# Nanobody design against a Clostridium Se/S carrier-like protein

The target is a putative Se/S carrier protein-like domain-containing protein from Clostridium, possibly a single domain of it: MNSFNDRNFIVIIASSNRGAFLYKKLIELGVNVEIMATPCRLSKGCTRSIKCSREQFDIIKEQAQKYNITINGIYERIIENKKYKYVKVE

The starting binder is a 115-residue nanobody: EVQLVESGGGLVQAGESLRLSCAASGSTSSILQWGWYRQPPGKQREGVAAINGKGTTYYAESVKGRFAISKANAKNTVYLQMNSLRPEDTAVYYCKVDDPFNSYWGQGTQVTVSS

Predicted complex (target, then binder):
Amino acid sequence: MNSFNDRNFIVIIASSNRGAFLYKKLIELGVNVEIMATPCRLSKGCTRSIKCSREQFDIIKEQAQKYNITINGIYERIIENKKYKYVKVE
Amino acid sequence: EVQLVESGGGLVQAGESLRLSCAASGSTSSILQWGWYRQPPGKQREGVAAINGKGTTYYAESVKGRFAISKANAKNTVYLQMNSLRPEDTAVYYCKVDDPFNSYWGQGTQVTVSS
Repeated sequence: MNSFNDRNFIVIIASSNRGAFLYKKLIELGVNVEIMATPCRLSKGCTRSIKCSREQFDIIKEQAQKYNITINGIYERIIENKKYKYVKVE
Repeated sequence: EVQLVESGGGLVQAGESLRLSCAASGSTSSILQWGWYRQPPGKQREGVAAINGKGTTYYAESVKGRFAISKANAKNTVYLQMNSLRPEDTAVYYCKVDDPFNSYWGQGTQVTVSS
């Protein structure tokens, strides 16, 4: 399991309902992730994202594939000049 | 749709203990994860502890062995037992809960640890 301080990655799910479903499944497996609204800079609509650590990528992708949930990208959230900057990593 | 009220903060000396409480009300049946976060002076808010519906707990490395999170399901209340407090633990402590769609935050409670 990862620490709270390594959760700098945001997994974009295009549908709020499917994002909520994926989040629920991850929590049931004991994968300690956060649910959040997708930053407006990363999505045109009100979607949901899963905030996670890099070591959680594989289990998140596996569960998304299992339930036929499309991941629209994974971004690293970086703090630059006291602002968040998002860099696509997948 | 969920309201959170923290309590139990205060001023203590290093080495002492405090217990924080967070009472949840409203649409609490959908909550999947409960957590404590803190914001030290001049720093970003950081995670402290979390507990999920199965009772699995998670801790920041800096608090392992000193802090314990627990919840009383019948009371919709989550607790943070903080032992062996250090000046570095000084912060505003926030309760956070997640349902599948949203996160909800309390207003925060101040913990100040003097040397």

The site spans a target helix (including Ala20, Tyr23, Lys24 and Glu28), a strand (Glu34 and Ile35), the loop between them, and nearby Phe4, Arg48 and Ile79. The binder's CDR1 lies against the helix, CDR2 covers Phe4 and the loop, and CDR3 bridges helix and strand. Numbering is sequential along each chain and follows no antibody scheme.

All structures and binding effects here come from computation, and none has been measured. Each round is compared with the reference, the best design up to that point.

## The helix face and its neighbors

Round 1 tests Leu32Trp and Lys54His in the binder, and predicted affinity decreases sharply. In the reference, Leu32 rests on target Tyr23 and Lys24, while Lys54 hydrogen-bonds to the backbone of target Glu28. The variant cannot be placed reliably. Tryptophan may be too bulky for the helix face, or histidine too short to stand in for lysine.

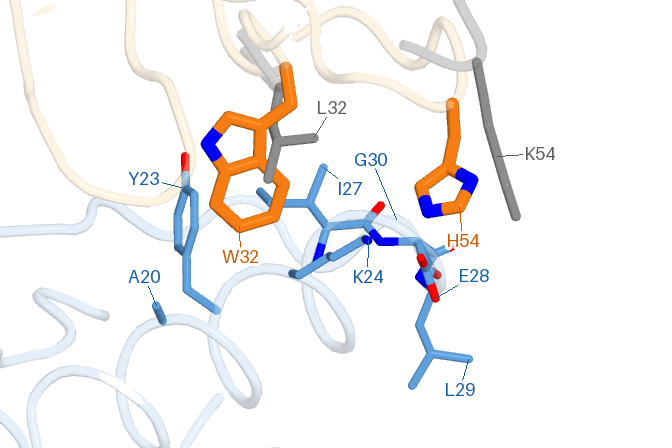
Leu32Trp and Lys54His, laid onto the earlier pose near target Tyr23, Lys24 and Glu28, with old side chains gray, new ones orange and target residues blue. Each close-up shows one of several predicted models, with close polar atoms joined by dashes; only those that persist from model to model count as bonds in the text.

In round 2, Gln33Ser and Pro100Val are predicted to be strongly deleterious, and no dependable complex emerges. Binder Gln33 normally hydrogen-bonds to the backbone of target Val33, which serine may be unable to reach. Pro100 sits on target Ala20, and valine lacks the ring that could be holding CDR3 in shape.

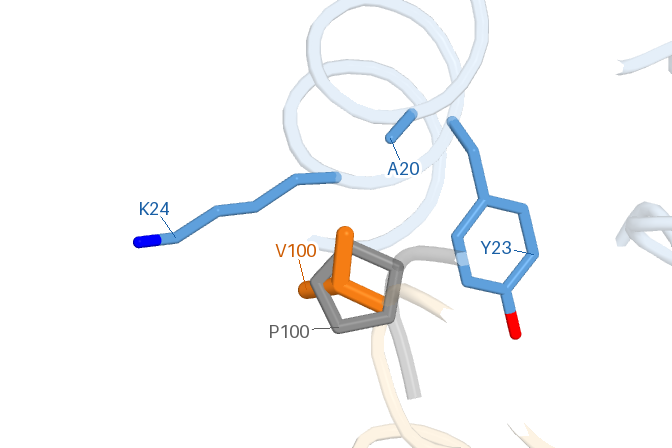
Pro100Val beside target Ala20, Tyr23 and Lys24.

Round 3 pairs Tyr58Gln with Asp99Phe, which is expected to hurt. The reference's Tyr58 lies against target Phe4 and Asn32 and hydrogen-bonds to the Gly30 backbone, whereas Asp99 only grazes target Tyr23 and Ile35. The variant's position is uncertain, but losing the aromatic surface at 58 is one plausible cost.

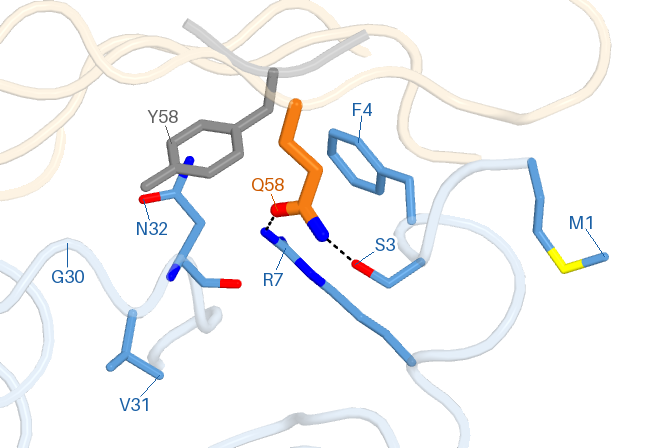
Tyr58Gln near target Phe4, Gly30 and Asn32.

Leu32Phe and Asn102Lys, in round 4, have a strongly negative predicted effect and yield no trustworthy model. A rigid ring replaces the leucine on target Tyr23 and Lys24. Binder Asn102 has only faint contact with target Ile35 and Arg48, but lysine there could be repelled by the arginine.

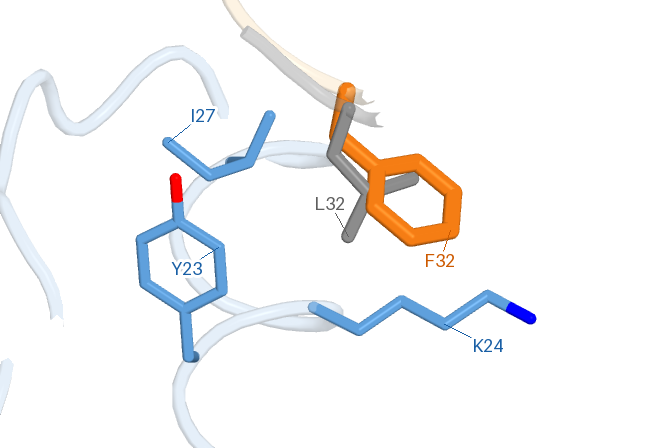
Leu32Phe against target Tyr23, Lys24 and Ile27.

## The ends of the helix

Round 5 introduces Gly53Phe and Phe101Tyr, and predicted affinity increases substantially. Binder Gly53 has no stable contact, whereas phenylalanine covers target Ile27 and Glu28, and neighboring Asn52 now also leans on Ile27. Tyr101 retains the packing on target Ala20 and the backbone hydrogen bond to Arg48, while gaining a hydrogen bond to Asn17. New nonpolar burial and the added hydroxyl could both contribute. This variant becomes the reference.

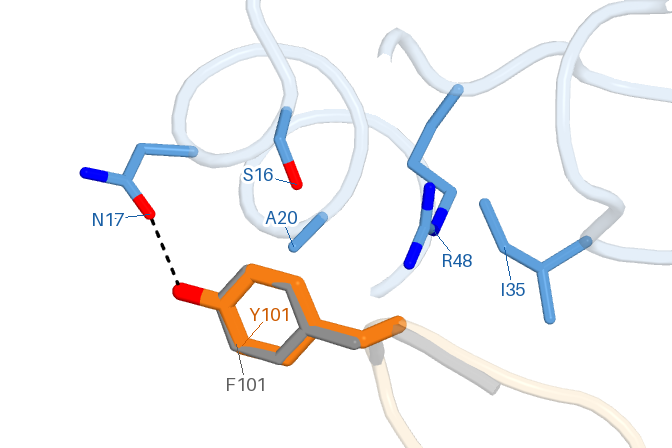
Phe101Tyr among target Asn17, Ala20 and Arg48.

For round 6, with Phe53Asn and Tyr101Phe, the predicted effect is negative. Asn53 hardly reaches target Ile27, Phe101 has no hydroxyl for target Asn17, and binder Lys54 loses its hold on target Glu28. This supports the reading of round 5, though it does not separate the two positions.

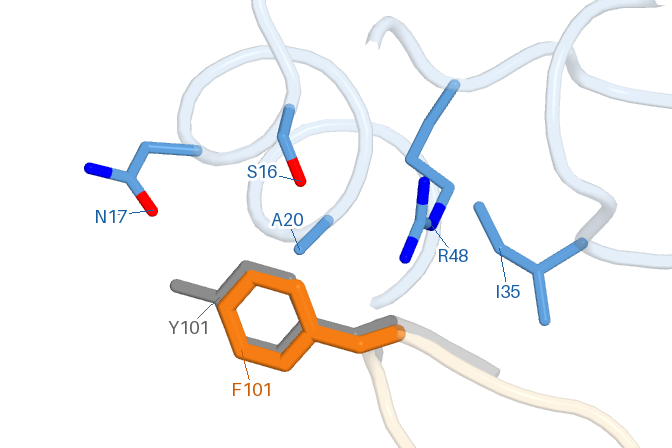
Tyr101Phe near target Asn17, Ala20 and Arg48.

## CDR2 and the target's loops

Lys54Asn and Tyr59Gly are predicted to be deleterious in round 7. The shorter, uncharged Asn54 gives up the packing and backbone hydrogen bond at target Glu28. Tyr59 only brushes target Asn2 and Phe4, whereas Gly59 forms backbone hydrogen bonds with them, and binder Thr57 pairs with the Asn2 backbone too. These gains apparently fail to offset the loss at Glu28 or the added flexibility of glycine.

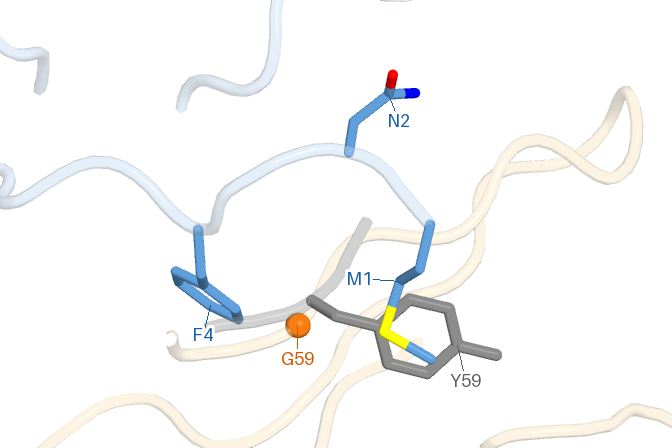
Tyr59Gly alongside target Met1, Asn2 and Phe4.

Round 8 combines Ala50Tyr and Asn52Val, and is expected to hurt considerably. Tyr50 extends alanine's contact with target Phe4 to Arg7 and Asn32, hydrogen-bonding to Arg7, and Val52 stays on target Ile27. Binder Gln33 gains contacts with target Tyr23 and Ile27. However, binder Tyr58 leaves Phe4, and Asp98 loses its packing and hydrogen bond with Tyr23. The large ring may be wedging established contacts apart.

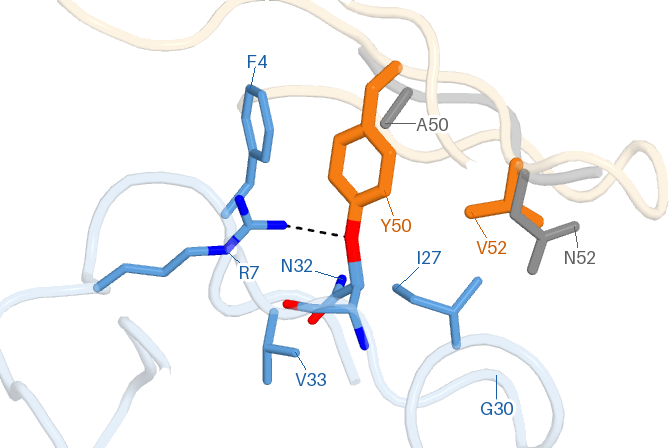
Ala50Tyr and Asn52Val near target Phe4, Arg7, Ile27 and Asn32.

In round 9, Thr57Val and Tyr59Leu are predicted to be neutral, so the reference stands. Binder position 57 has no lasting target contact as either residue, and Leu59 loses only tyrosine's marginal contact with target Asn2 and Phe4. Both side chains seem peripheral.

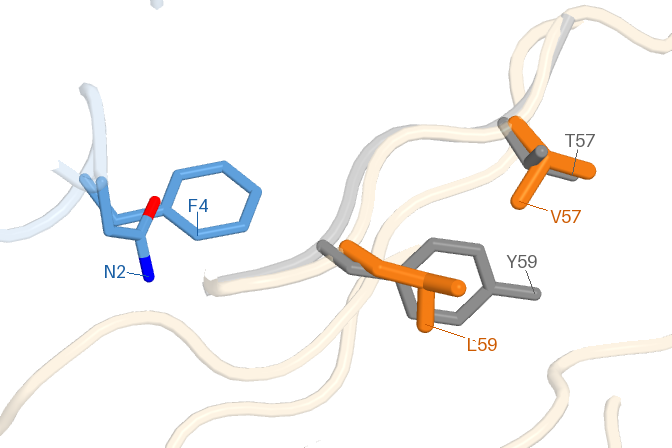
Thr57Val and Tyr59Leu near target Asn2 and Phe4.

Round 10 brings Gln33Arg and Tyr58Phe, and the predicted effect is positive. Arg33 trades glutamine's hydrogen bond to the target Val33 backbone for one to Asn32, and lies along Glu34, whose negative charge may suit it. Phe58 keeps the packing on target Asn2, Phe4, Gly30 and Asn32 but not the hydrogen bond to Gly30, suggesting that the ring matters more than the hydroxyl. Binder Ser103 also loses its hydrogen bond to the target Ile35 backbone. Both replacements are carried forward.

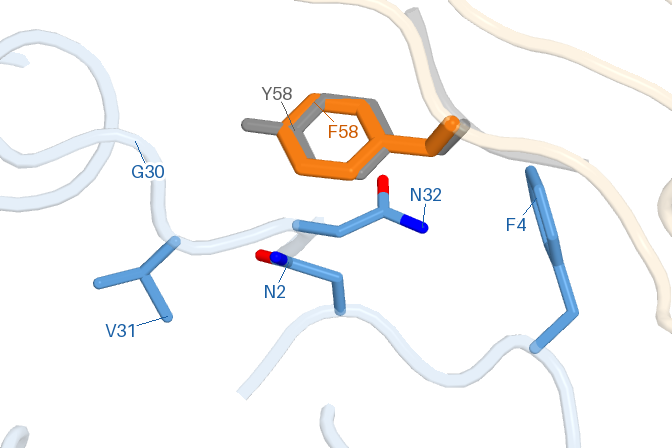
Tyr58Phe against target Asn2, Phe4, Gly30 and Asn32.

## Around target Tyr23

With Asn52Asp and Asp98Trp in round 11, predicted affinity falls steeply and the binder finds no settled position. The reference's Asn52 hydrogen-bonds to the backbone of target Ile27, and aspartate lacks the amide donor that probably makes this possible. Asp98 hydrogen-bonds to target Tyr23 and packs against it and Ile35, in a space that may be too tight for tryptophan.

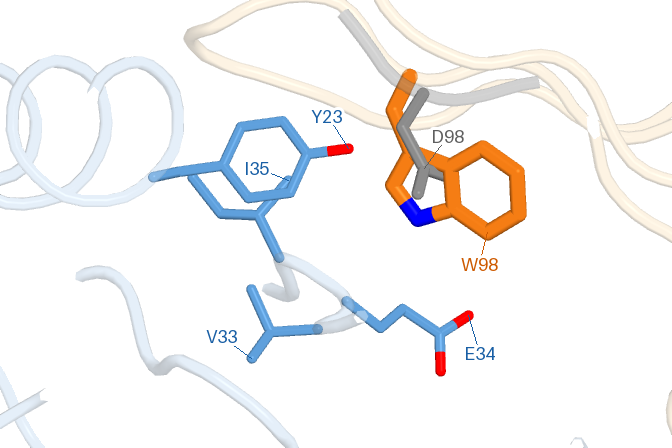
Asp98Trp among target Tyr23, Glu34 and Ile35.

Round 12 tries Leu32Ile and Asp98Glu, which are expected to help. Ile32 keeps leucine's contacts with target Tyr23 and Lys24 and adds Ile27. The longer Glu98 preserves the Tyr23 hydrogen bond, packs on target Glu34 as well, and hydrogen-bonds to the Ile35 backbone. The closer fit seems to outweigh having its negative charge near Glu34. The pair joins the reference.

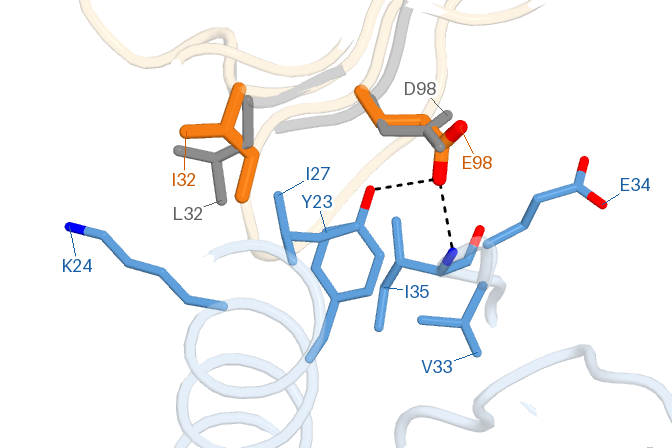
Leu32Ile and Asp98Glu around target Tyr23, Ile27, Glu34 and Ile35.

Ile32Thr and Tyr59Phe, in round 13, are predicted to be highly deleterious. Thr32 hydrogen-bonds to target Tyr23 but surrenders the packing on Tyr23, Lys24 and Ile27. Phe59 remains marginal near target Phe4, and binder Tyr37 gains contact with that residue. Given the neutral result in round 9, lost nonpolar contact at 32 is the likelier cause.

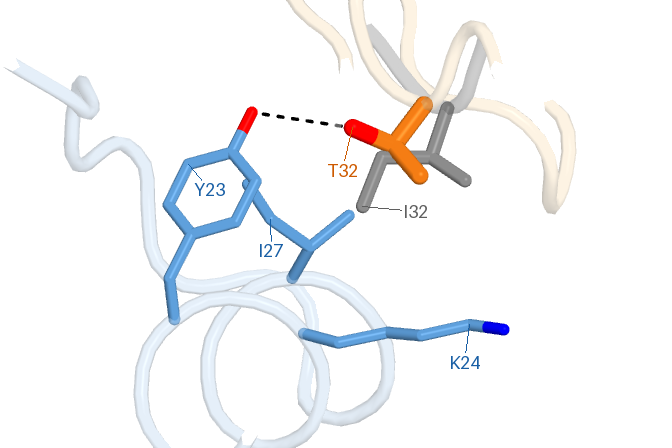
Ile32Thr beside target Tyr23, Lys24 and Ile27.

## The helix, loop and strand surface

Round 14 makes Ile32Trp and Phe58Trp, and predicted affinity decreases markedly. The reference's Ile32 fits against the target helix and its Phe58 against the patch around target Phe4, but the variant has no credible placement. Either indole could be too large, and every variant with an aromatic residue at 32 has fared poorly.

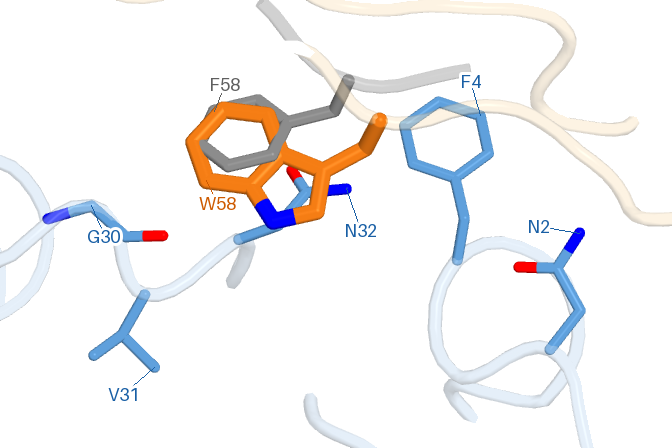
Phe58Trp near target Asn2, Phe4, Gly30 and Asn32.

In round 15, Arg33Lys and Lys54Arg are expected to hurt. As now modeled, the reference's Arg33 hydrogen-bonds to both target Asn32 and the Val33 backbone. Lys33 does the same and avoids arginine's close approach to the like-charged target Arg7, so its contacts do not explain the decline. Arg54 largely loses lysine's packing on target Glu28, which may be the cost.

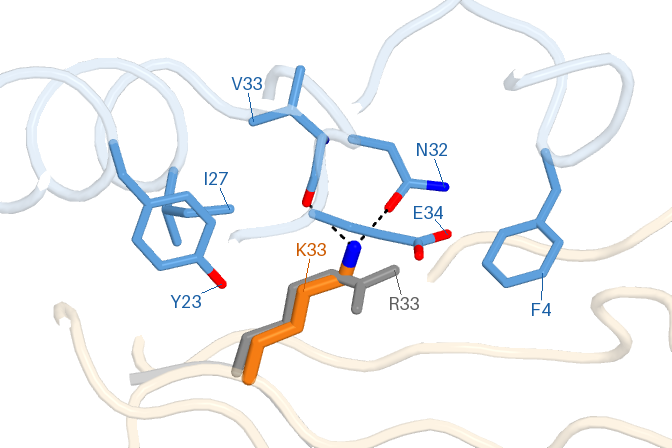
Arg33Lys near target Asn32, Val33 and Glu34.

Round 16 tests Tyr101Arg and Ser103Arg, with a strongly negative predicted effect. Binder Tyr101 engages target Asn17, Ala20 and Arg48, while Ser103 scarcely meets target Ile35. No reliable geometry is available for the variant, but it removes a well-placed ring and adds positive charge that Arg48 could repel.

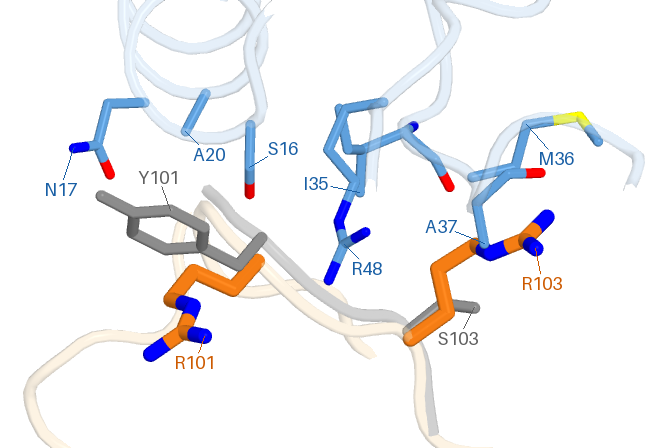
Tyr101Arg and Ser103Arg, laid onto the earlier pose near target Asn17, Ala20, Ile35 and Arg48.

Ala50Lys and Asp99Trp, in round 17, lower predicted affinity greatly and leave the binding mode unresolved. In the reference, Ala50 lightly contacts target Phe4 and Asn32, and Asp99 skims target Tyr23 and Ile35. Sparse contact need not mean spare room: either larger side chain may crowd the interface, and lysine would also bring positive charge toward target Arg7.

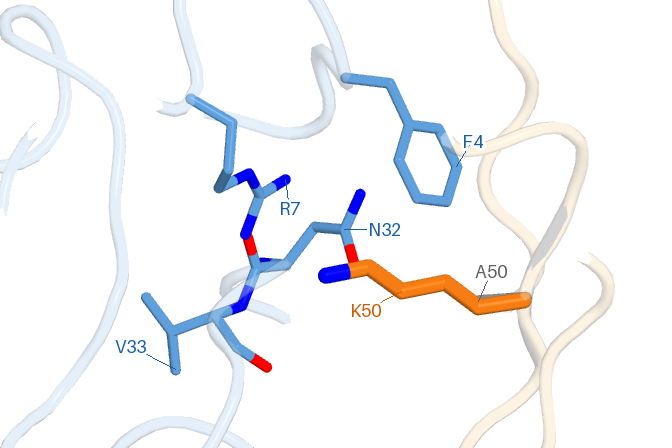
Ala50Lys, laid onto the earlier pose near target Phe4, Arg7 and Asn32.

## The resulting interface

The best design is the reference from round 12: EVQLVESGGGLVQAGESLRLSCAASGSTSSIIRWGWYRQPPGKQREGVAAINFKGTTFYAESVKGRFAISKANAKNTVYLQMNSLRPEDTAVYYCKVEDPYNSYWGQGTQVTVSS

It carries Leu32Ile, Gln33Arg, Gly53Phe, Tyr58Phe, Asp98Glu and Phe101Tyr. Its interface is modeled with confidence, and its predicted affinity is far above that of the starting nanobody.

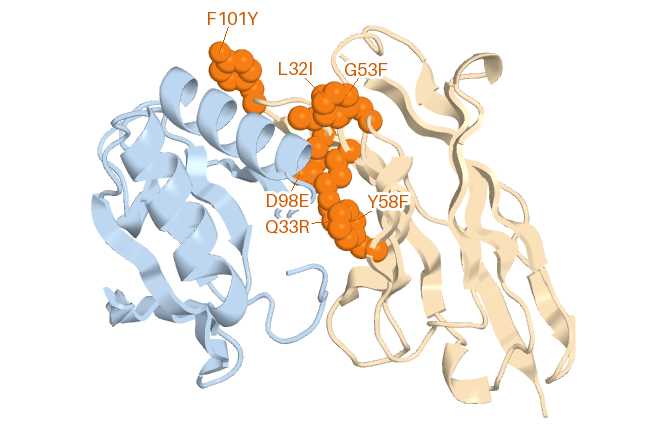
The whole final complex, with the target pale blue, the binder pale orange and side chains that differ from the start as orange spheres.

## What the target wants from a binder

Because replacements come in pairs, preferences at single positions are inferences. Along the target helix, the predictions favor a branched aliphatic residue at binder position 32, best seen as isoleucine on Tyr23, Lys24 and Ile27. Around target Ile27 and Glu28 they favor an amide at 52, phenylalanine at 53 and lysine at 54. At the other end, Pro100 and Tyr101 cover target Ala20, with the tyrosine reaching Asn17 and its backbone holding Arg48.

The patch around target Phe4 suits a single aromatic ring at binder position 58, with no apparent need for a hydroxyl. The loop and strand suit long polar side chains: binder Arg33 for target Asn32 and Val33, and Glu98 for target Tyr23 and the Ile35 backbone. Binder Lys96 forms a salt bridge with target Glu34, Tyr37 hydrogen-bonds to the same residue, and Gln44 rests on target Ile79, although these three positions are untested. Positions 57 and 59 appear to tolerate some variation.

The predictions disfavor variants with aromatic or small polar residues at 32, tryptophan at 58 or 98, large side chains at 50 or 99, or added positive charge at 101 to 103, near target Arg48. New hydrogen bonds are not enough to improve a design when existing packing is lost along with them.